The starting design is a 63-residue minibinder modelled against cellular retinoic acid binding protein 2, a carrier of retinoic acid inside cells.

Target sequence: MSNFSGNWKIIRSENFEELLKALGVNMMLRKIAVAAASKPTVEIKQDGDNFYIKTSTTVRTTEINFKIAEEFEDQTVDGRPCKSLVKWERENKMVCEQRLLKGDGPRTTWTRELTNDGELILTMTADDVVCTRVYVRE

Starting binder sequence: SRLFRDNPMTREEKVRLLRIIYETLKKENGGRPPTTQQVIDAAKPFPDVTPDDVRAFLKAVNQ

A model of the two together, with the target as the first chain:
Amino acid sequence: MSNFSGNWKIIRSENFEELLKALGVNMMLRKIAVAAASKPTVEIKQDGDNFYIKTSTTVRTTEINFKIAEEFEDQTVDGRPCKSLVKWERENKMVCEQRLLKGDGPRTTWTRELTNDGELILTMTADDVVCTRVYVRE
Amino acid sequence: SRLFRDNPMTREEKVRLLRIIYETLKKENGGRPPTTQQVIDAAKPFPDVTPDDVRAFLKAVNQ
Repeated sequence: MSNFSGNWKIIRSENFEELLKALGVNMMLRKIAVAAASKPTVEIKQDGDNFYIKTSTTVRTTEINFKIAEEFEDQTVDGRPCKSLVKWERENKMVCEQRLLKGDGPRTTWTRELTNDGELILTMTADDVVCTRVYVRE
Repeated sequence: SRLFRDNPMTREEKVRLLRIIYETLKKENGGRPPTTQQVIDAAKPFPDVTPDDVRAFLKAVNQ
């Protein structure tokens, strides 16, 4: 399966608060963020190597547009400005490496993978901490 | 850094966020309602949310 397009709803989330802790988010903001981001929806439009990804939560909507292998301006999961570069790791899995525009902080990455069972698996990392979120098509 | 802020918030989004903040603070405060200033301080990472928004929210909660 090579088509990420669709409207996706979350069915599982692991380690999101732990990811935020690794990023230095204080306890109060972590509790707020976990509550606010508990049921995201995702719209993906793919045209070849061109992607549009819209993520919607109770309090935030983000949109990114990118082309595989072309660096773009982005934000880390905790909102720090960065440059992102997405490459195919294999046919149905893309990997994003991120570089902060200013300052230092944990190294962040994400991956998005389509499984044979029709699931979309998002991983987000901060140094050694991995958050996994799993979605199905609506 | 501004966690979760990218676009201006609607009134409905502000109310939902303030409800989350209020309940989180209340839980951390042993079930006692937070003060207005505690809610204002907790909302600072969300600059679209003003002290007046907090006061309006709390007025509605306390009726």

The binder lays its first helix across a helical patch of the target. Binder residues Ile20, Ile21, Thr24, Leu25 and Glu28 together cover the target's Met27, Met28, Lys31, Ile32, Ala35 and Ala36, while binder Arg16 and Leu17 meet a target loop at Thr58 and Val59. From the binder's own loops, Leu3 reaches target Val25 and Asp78, Phe4 reaches Ala33, and Pro45 reaches Leu29.

All structures here are computed, and the effects on binding are estimates that no experiment has tested. Each trial edits the best design so far, called the reference, and is judged against it.

## Trial 1: Ile20Phe

Ile20Phe puts an aromatic ring in the binder's first helix, where isoleucine rests against target Ile32, Ala35 and Ala36. Predicted engagement of the target wanes sharply, and the edit is dropped. The variant cannot be placed reliably on the target, so its contacts are unknown. Alanines let a neighbouring helix come very close, and that probably leaves too little room for a rigid ring.

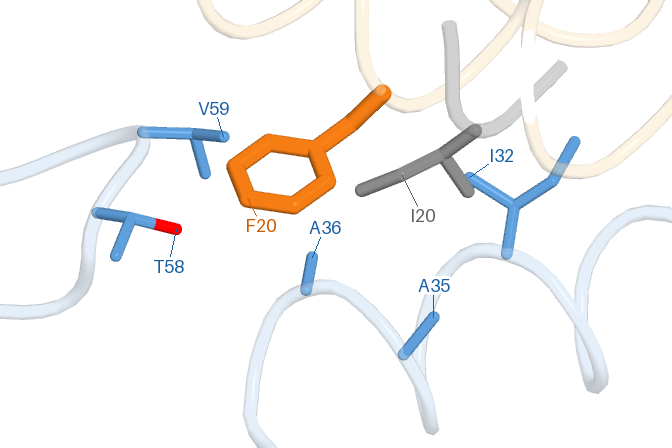
Ile20Phe, with the old side chain in gray, the new one in orange, and target Ile32, Ala35, Ala36, Thr58 and Val59 in blue. Only one of the repeated predictions is pictured each time, with dashes for its possible hydrogen bonds; the text counts only contacts that most of the models share.

## Trial 2: Ile21Tyr

The next binder residue, Ile21, leans on target Ile32, and Ile21Tyr gives it a larger side chain with a polar tip. Relative to the reference, this is predicted to be a far poorer binder, so isoleucine stays. No dependable bound arrangement emerges. Tyrosine may be the wrong shape for the space beside target Ile32.

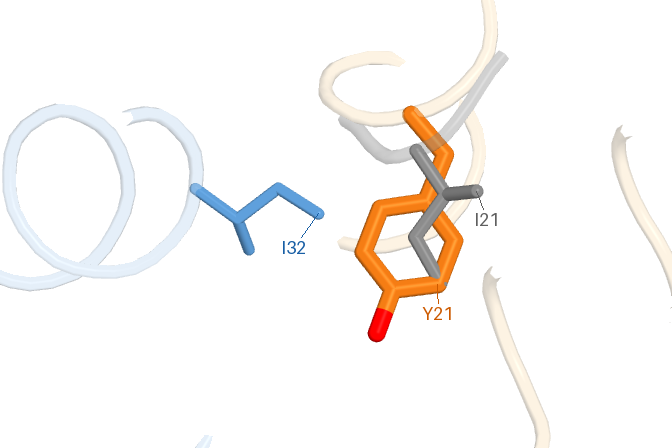
Ile21Tyr beside target Ile32.

## Trial 3: Glu28Leu

Glu28Leu removes a charge farther along the first helix, where glutamate lies against target Met27 and Met28. The variant's predicted affinity is higher, and it becomes the reference.

Leucine touches the same methionines, whose greasy side chains plausibly prefer a hydrocarbon neighbour. The binder also shifts: its Asn7 gains a hydrogen bond to target Glu63 and its Glu13 meets Val59, while its Leu3 and Phe4 leave Val25 and Ala33, respectively. The benefit may therefore be only partly local.

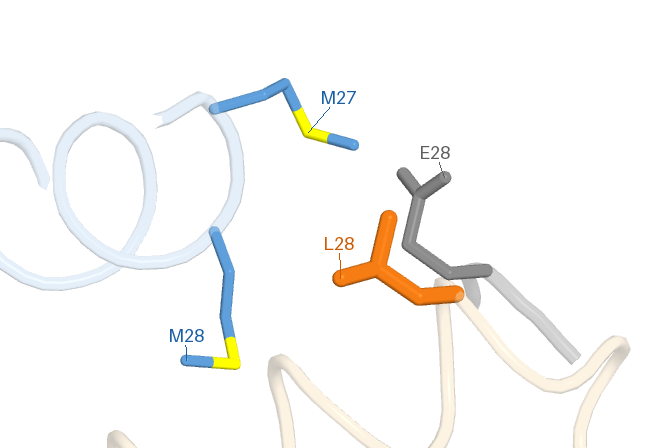
Glu28Leu with target Met27 and Met28.

## Trial 4: Phe46Val

Phe46Val shrinks a binder loop residue whose ring contacts target Ile32 in the reference. Where this edit is made, modelled affinity falls steeply, and phenylalanine is retained. The variant has no trustworthy placement on the target. Valine is hydrophobic too, but is probably too short to fill the space the ring occupies.

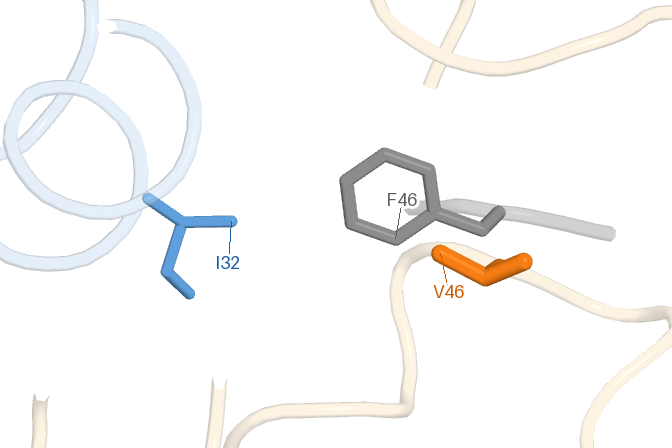
Phe46Val near target Ile32.

## Trial 5: Thr24Val

Binder Thr24, in the first helix, sits against target Lys31 and Ile32, and Thr24Val exchanges its hydroxyl for a methyl group. Weaker binding is computed for this edit, so the reference stands. Valine touches the same target residues. One reading is that it gives up whatever the hydroxyl contributes without reaching any new surface, though the contacts alone do not explain the loss.

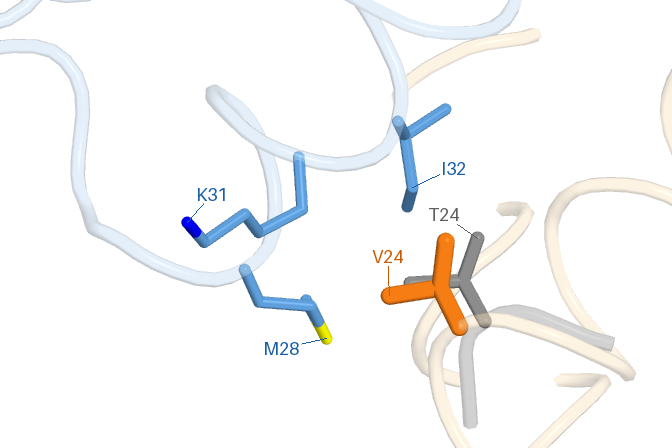
Thr24Val with target Met28, Lys31 and Ile32.

## Trial 6: Ile21Leu

Ile21Leu moves a branch in the binder side chain that leans on target Ile32, preserving its size and hydrophobicity. The variant's predicted engagement of the target weakens greatly, and it is set aside. No reliable complex is available to inspect. Since both leucine and tyrosine fare badly, this position seems to depend on isoleucine's particular shape, either for meeting the target or for the binder's own packing.

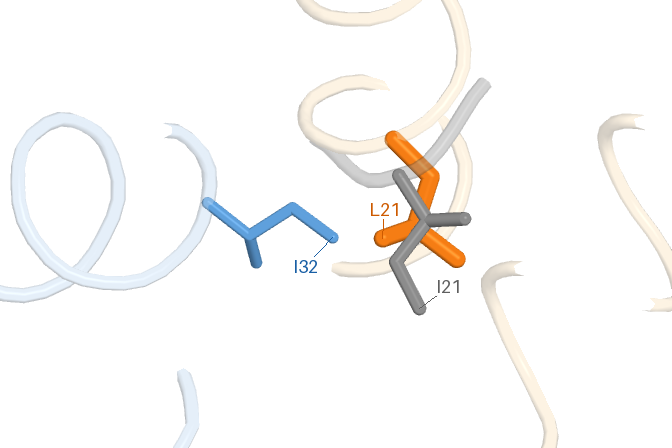
Ile21Leu beside target Ile32.

## Trial 7: Arg2Ile

Arg2Ile alters the binder's N-terminal loop, where arginine has no lasting contact with the target. Compared with the reference, the result is predicted to be a better binder, and the edit is carried forward with Glu28Leu.

Isoleucine grazes target Ala33, Ala37, Arg60 and Val77. The binder resettles, bringing its Ser1 onto target Val77 while losing the hydrogen bond from its Asn7 to Glu63 and the contact from its Ala42 to Met28. A compact, uncharged side chain likely suits this mostly nonpolar spot, and it avoids putting positive charge near target Arg60.

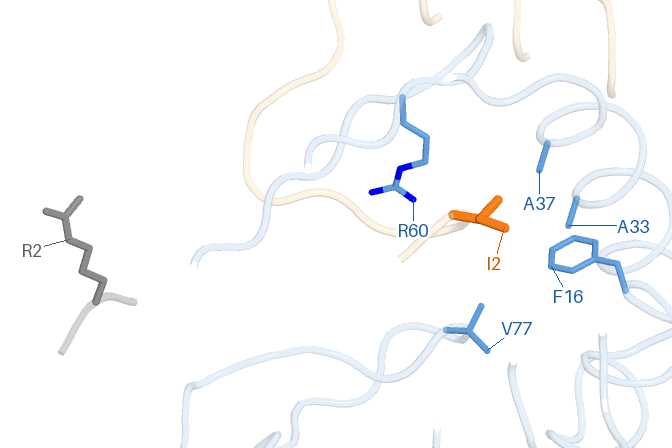
Arg2Ile, with the old binder overlaid on the new pose, among target Phe16, Ala33, Ala37, Arg60 and Val77.

## Trial 8: Glu13Asp

Glu13Asp shortens an acidic side chain in the first helix that only brushes target Val59. Predicted affinity is lower than the reference's, so glutamate remains. Aspartate makes faint contact with target Thr58 and Val59, and binder Ser1 comes off target Val77. Shorter reach could matter, as could aspartate's weaker tendency to form helices.

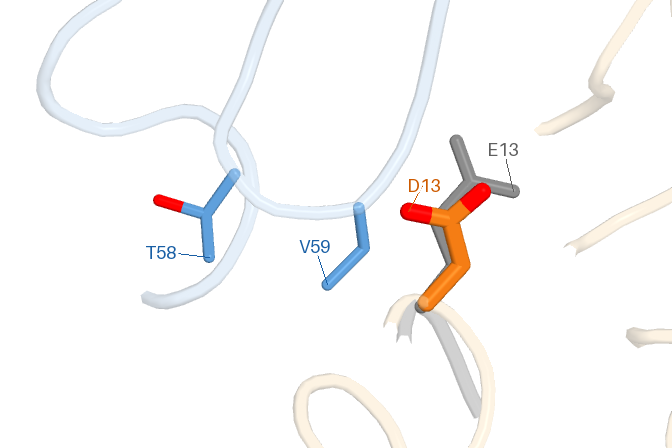
Glu13Asp near target Thr58 and Val59.

## Trial 9: Thr24Asp

Thr24Asp introduces a negative charge where the binder's threonine meets target Lys31 and Ile32. With this edit, expected affinity drops a long way, and the reference is unchanged. The variant finds no convincing position on the target. Although a nearby lysine might offer a salt bridge, the cost of stripping water from a carboxylate beside target Ile32 probably outweighs it.

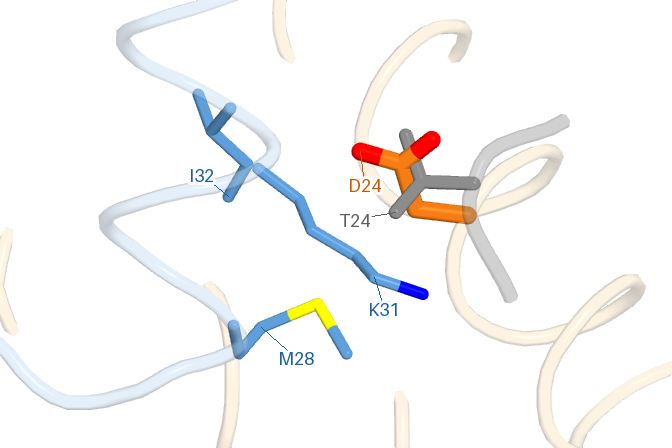
Thr24Asp with target Met28, Lys31 and Ile32.

## Trial 10: Phe46Leu

Phe46Leu replaces the binder's loop ring, which in the current reference rests on target Leu29, with a branched aliphatic side chain. Computed binding is much weaker, and the edit is discarded. Leucine holds no steady contact with the target, and binder Thr24 loses target Ile32. Together with the valine result, this suggests that the ring's bulk both reaches the target and supports neighbouring contacts.

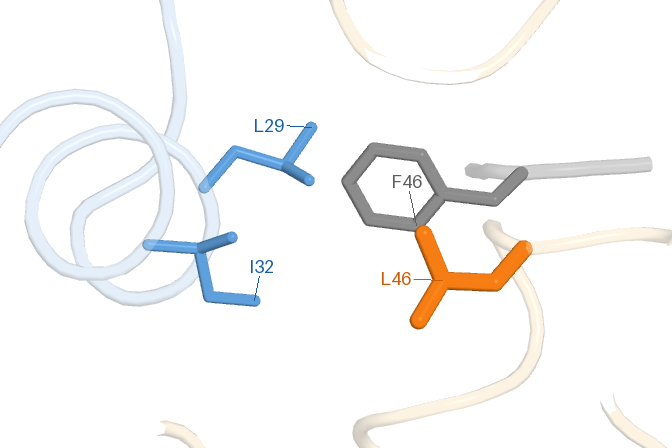
Phe46Leu near target Leu29 and Ile32.

## Trial 11: Arg16Ile

Binder Arg16, in the first helix, lies against target Thr58 and hydrogen bonds to its backbone. Arg16Ile substitutes a shorter, purely hydrocarbon side chain. Modelled engagement of the target fades drastically, so arginine is kept. The variant yields no credible bound structure. Isoleucine's side chain cannot donate a hydrogen bond, and the binder likely loses an anchor on the target loop.

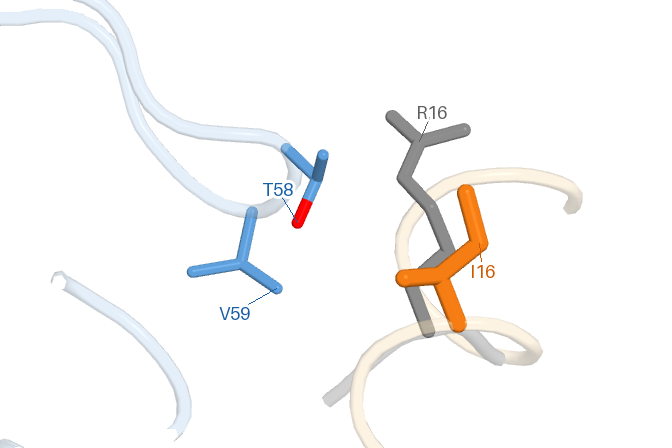
Arg16Ile beside target Thr58 and Val59.

## Trial 12: Arg16Gln

Arg16Gln puts a neutral, polar residue in place of the same arginine that bonds to target Thr58. Relative to the reference, it is predicted to make a poorer binder and is not adopted. Glutamine only skims target Thr58 and Val59, without the backbone bond. It can donate hydrogen bonds, so the missing ingredient may be arginine's length or charge.

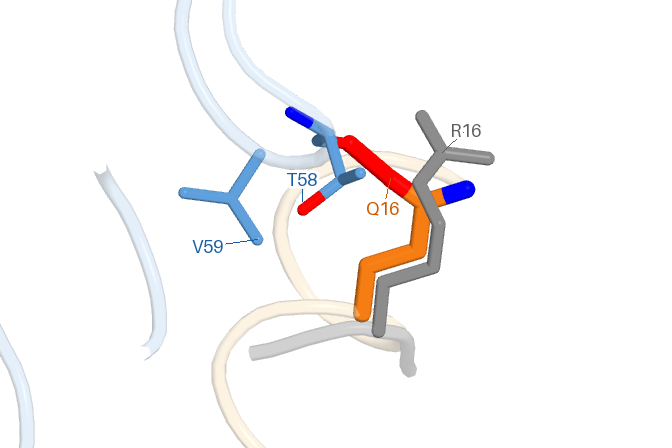
Arg16Gln beside target Thr58 and Val59.

## Trial 13: Ala42Thr

Ala42Thr enlarges a residue in the binder's second helix that lightly touches target Met28 and Ile32. The variant's predicted affinity is similar to that of the reference, which keeps its alanine. Threonine settles more fully against target Met28. That contact may be worth little, or may be offset by threonine's lower preference for helices.

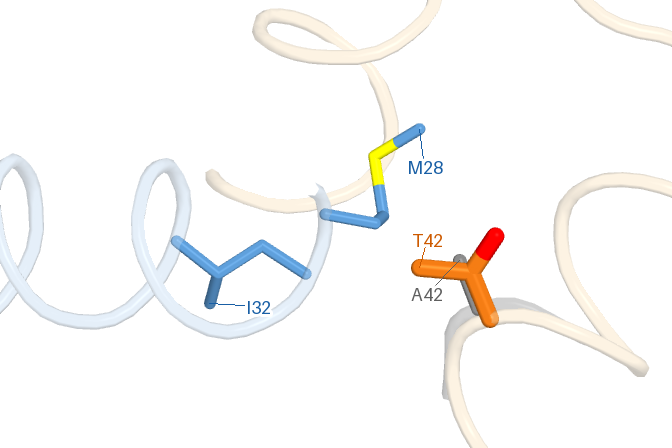
Ala42Thr with target Met28 and Ile32.

## Trial 14: Pro45Tyr

Pro45Tyr replaces a binder loop proline that sits on target Leu29. Where this edit is made, predicted affinity is roughly preserved, and the reference stays as it is. Tyrosine keeps the Leu29 contact and adds a hydrogen bond to target Asn26, while binder Arg5 parts from target Arg60. These changes may cancel, and a hydrogen bond often adds little when water can satisfy the same groups.

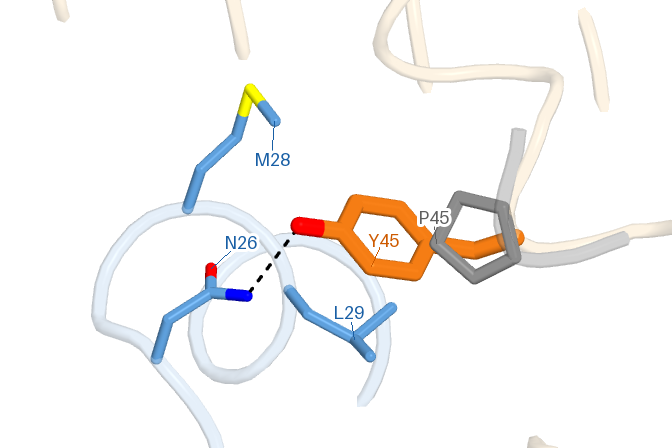
Pro45Tyr near target Asn26, Met28 and Leu29.

## Trial 15: Arg5Ser

In the binder's N-terminal loop, Arg5 lies against target Arg60, and Arg5Ser makes it small and neutral. Tighter binding is computed for this variant, which becomes the reference.

Serine makes light contact with target Arg60, Thr61 and Thr62. Binder Ser1 leaves target Val77 for Gln75 and forms a backbone hydrogen bond to Thr62. Binder Met9 also meets target Arg60, although binder Ile20 loses Ala35. Removing one of two adjacent positive charges plausibly relieves repulsion and lets the loop settle.

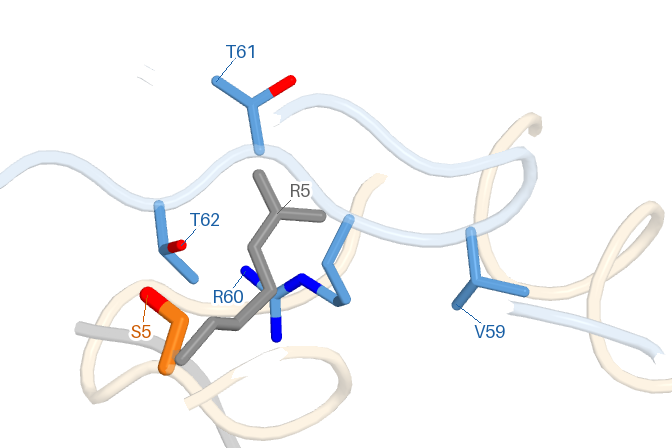
Arg5Ser with target Val59, Arg60, Thr61 and Thr62.

## Trial 16: Thr24Ile

Thr24Ile places a longer hydrophobic side chain where the binder's threonine contacts target Lys31 and Ile32. Predicted engagement of the target intensifies, and the edit is kept.

Isoleucine retains both partners and also reaches target Met28. Binder Leu3 and Phe46 gain contact with target Ile32, and binder Glu13 with Val59, while binder Phe4 and Leu28 lose Asp78 and Met28, respectively. Valine also removes the hydroxyl but does not reach Met28, so isoleucine's extra carbon probably makes the difference.

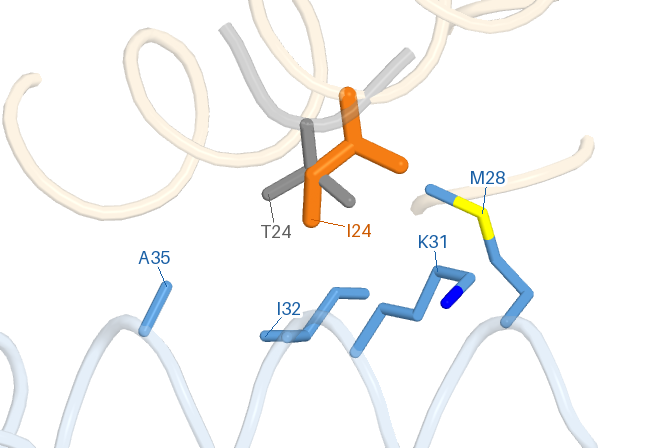
Thr24Ile with target Met28, Lys31, Ile32 and Ala35.

## What the predictions favor

The best design of the series is Arg2Ile/Arg5Ser/Thr24Ile/Glu28Leu. It is predicted to bind far better than the start, and its interface is modelled with confidence.

Final binder sequence: SILFSDNPMTREEKVRLLRIIYEILKKLNGGRPPTTQQVIDAAKPFPDVTPDDVRAFLKAVNQ

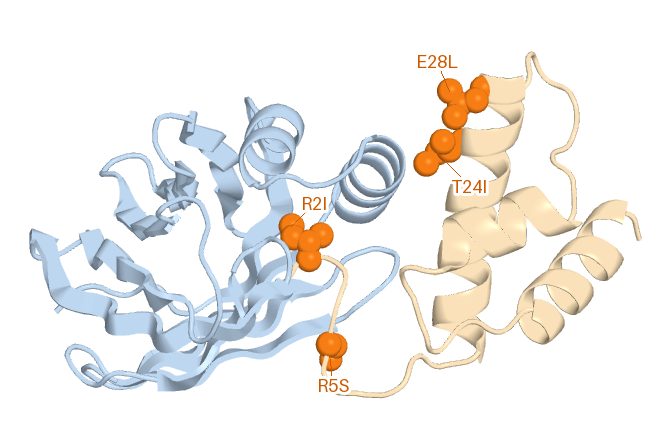
The whole final complex, with the target in pale blue, the binder in pale orange, and side chains that differ from the start as orange spheres.

The predictions favor a closely fitted hydrophobic face over target Met28, Leu29, Ile32, Ala35 and Ala36. On the binder, that means isoleucine at positions 20, 21 and 24, backed by phenylalanine at 46. Leucine is preferred to glutamate at 28, though it is not among the final design's main contacts.

At the target's Thr58 to Arg60 loop, the models favor long, charged side chains. Binder Arg16 bonds to the Thr58 backbone, and binder Glu13 forms a salt bridge with Arg60 in the final complex. The binder's N-terminal loop does better with serine at 5 and isoleucine at 2, which ends up against target Phe16, Ala37 and Val77, sharing a backbone hydrogen bond with Val77. Binder positions 42 and 45 tolerate the replacements tried, with no predicted gain.

The predictions argue against aromatic rings at binder positions 20 and 21, even leucine at 21, smaller side chains at 13, 16 and 46, aspartate or valine at 24, and arginine at 2 or 5 near target Arg60. Hydrophobicity alone appears insufficient for this target, since each side chain in the central patch also needs the length and shape to fit its place.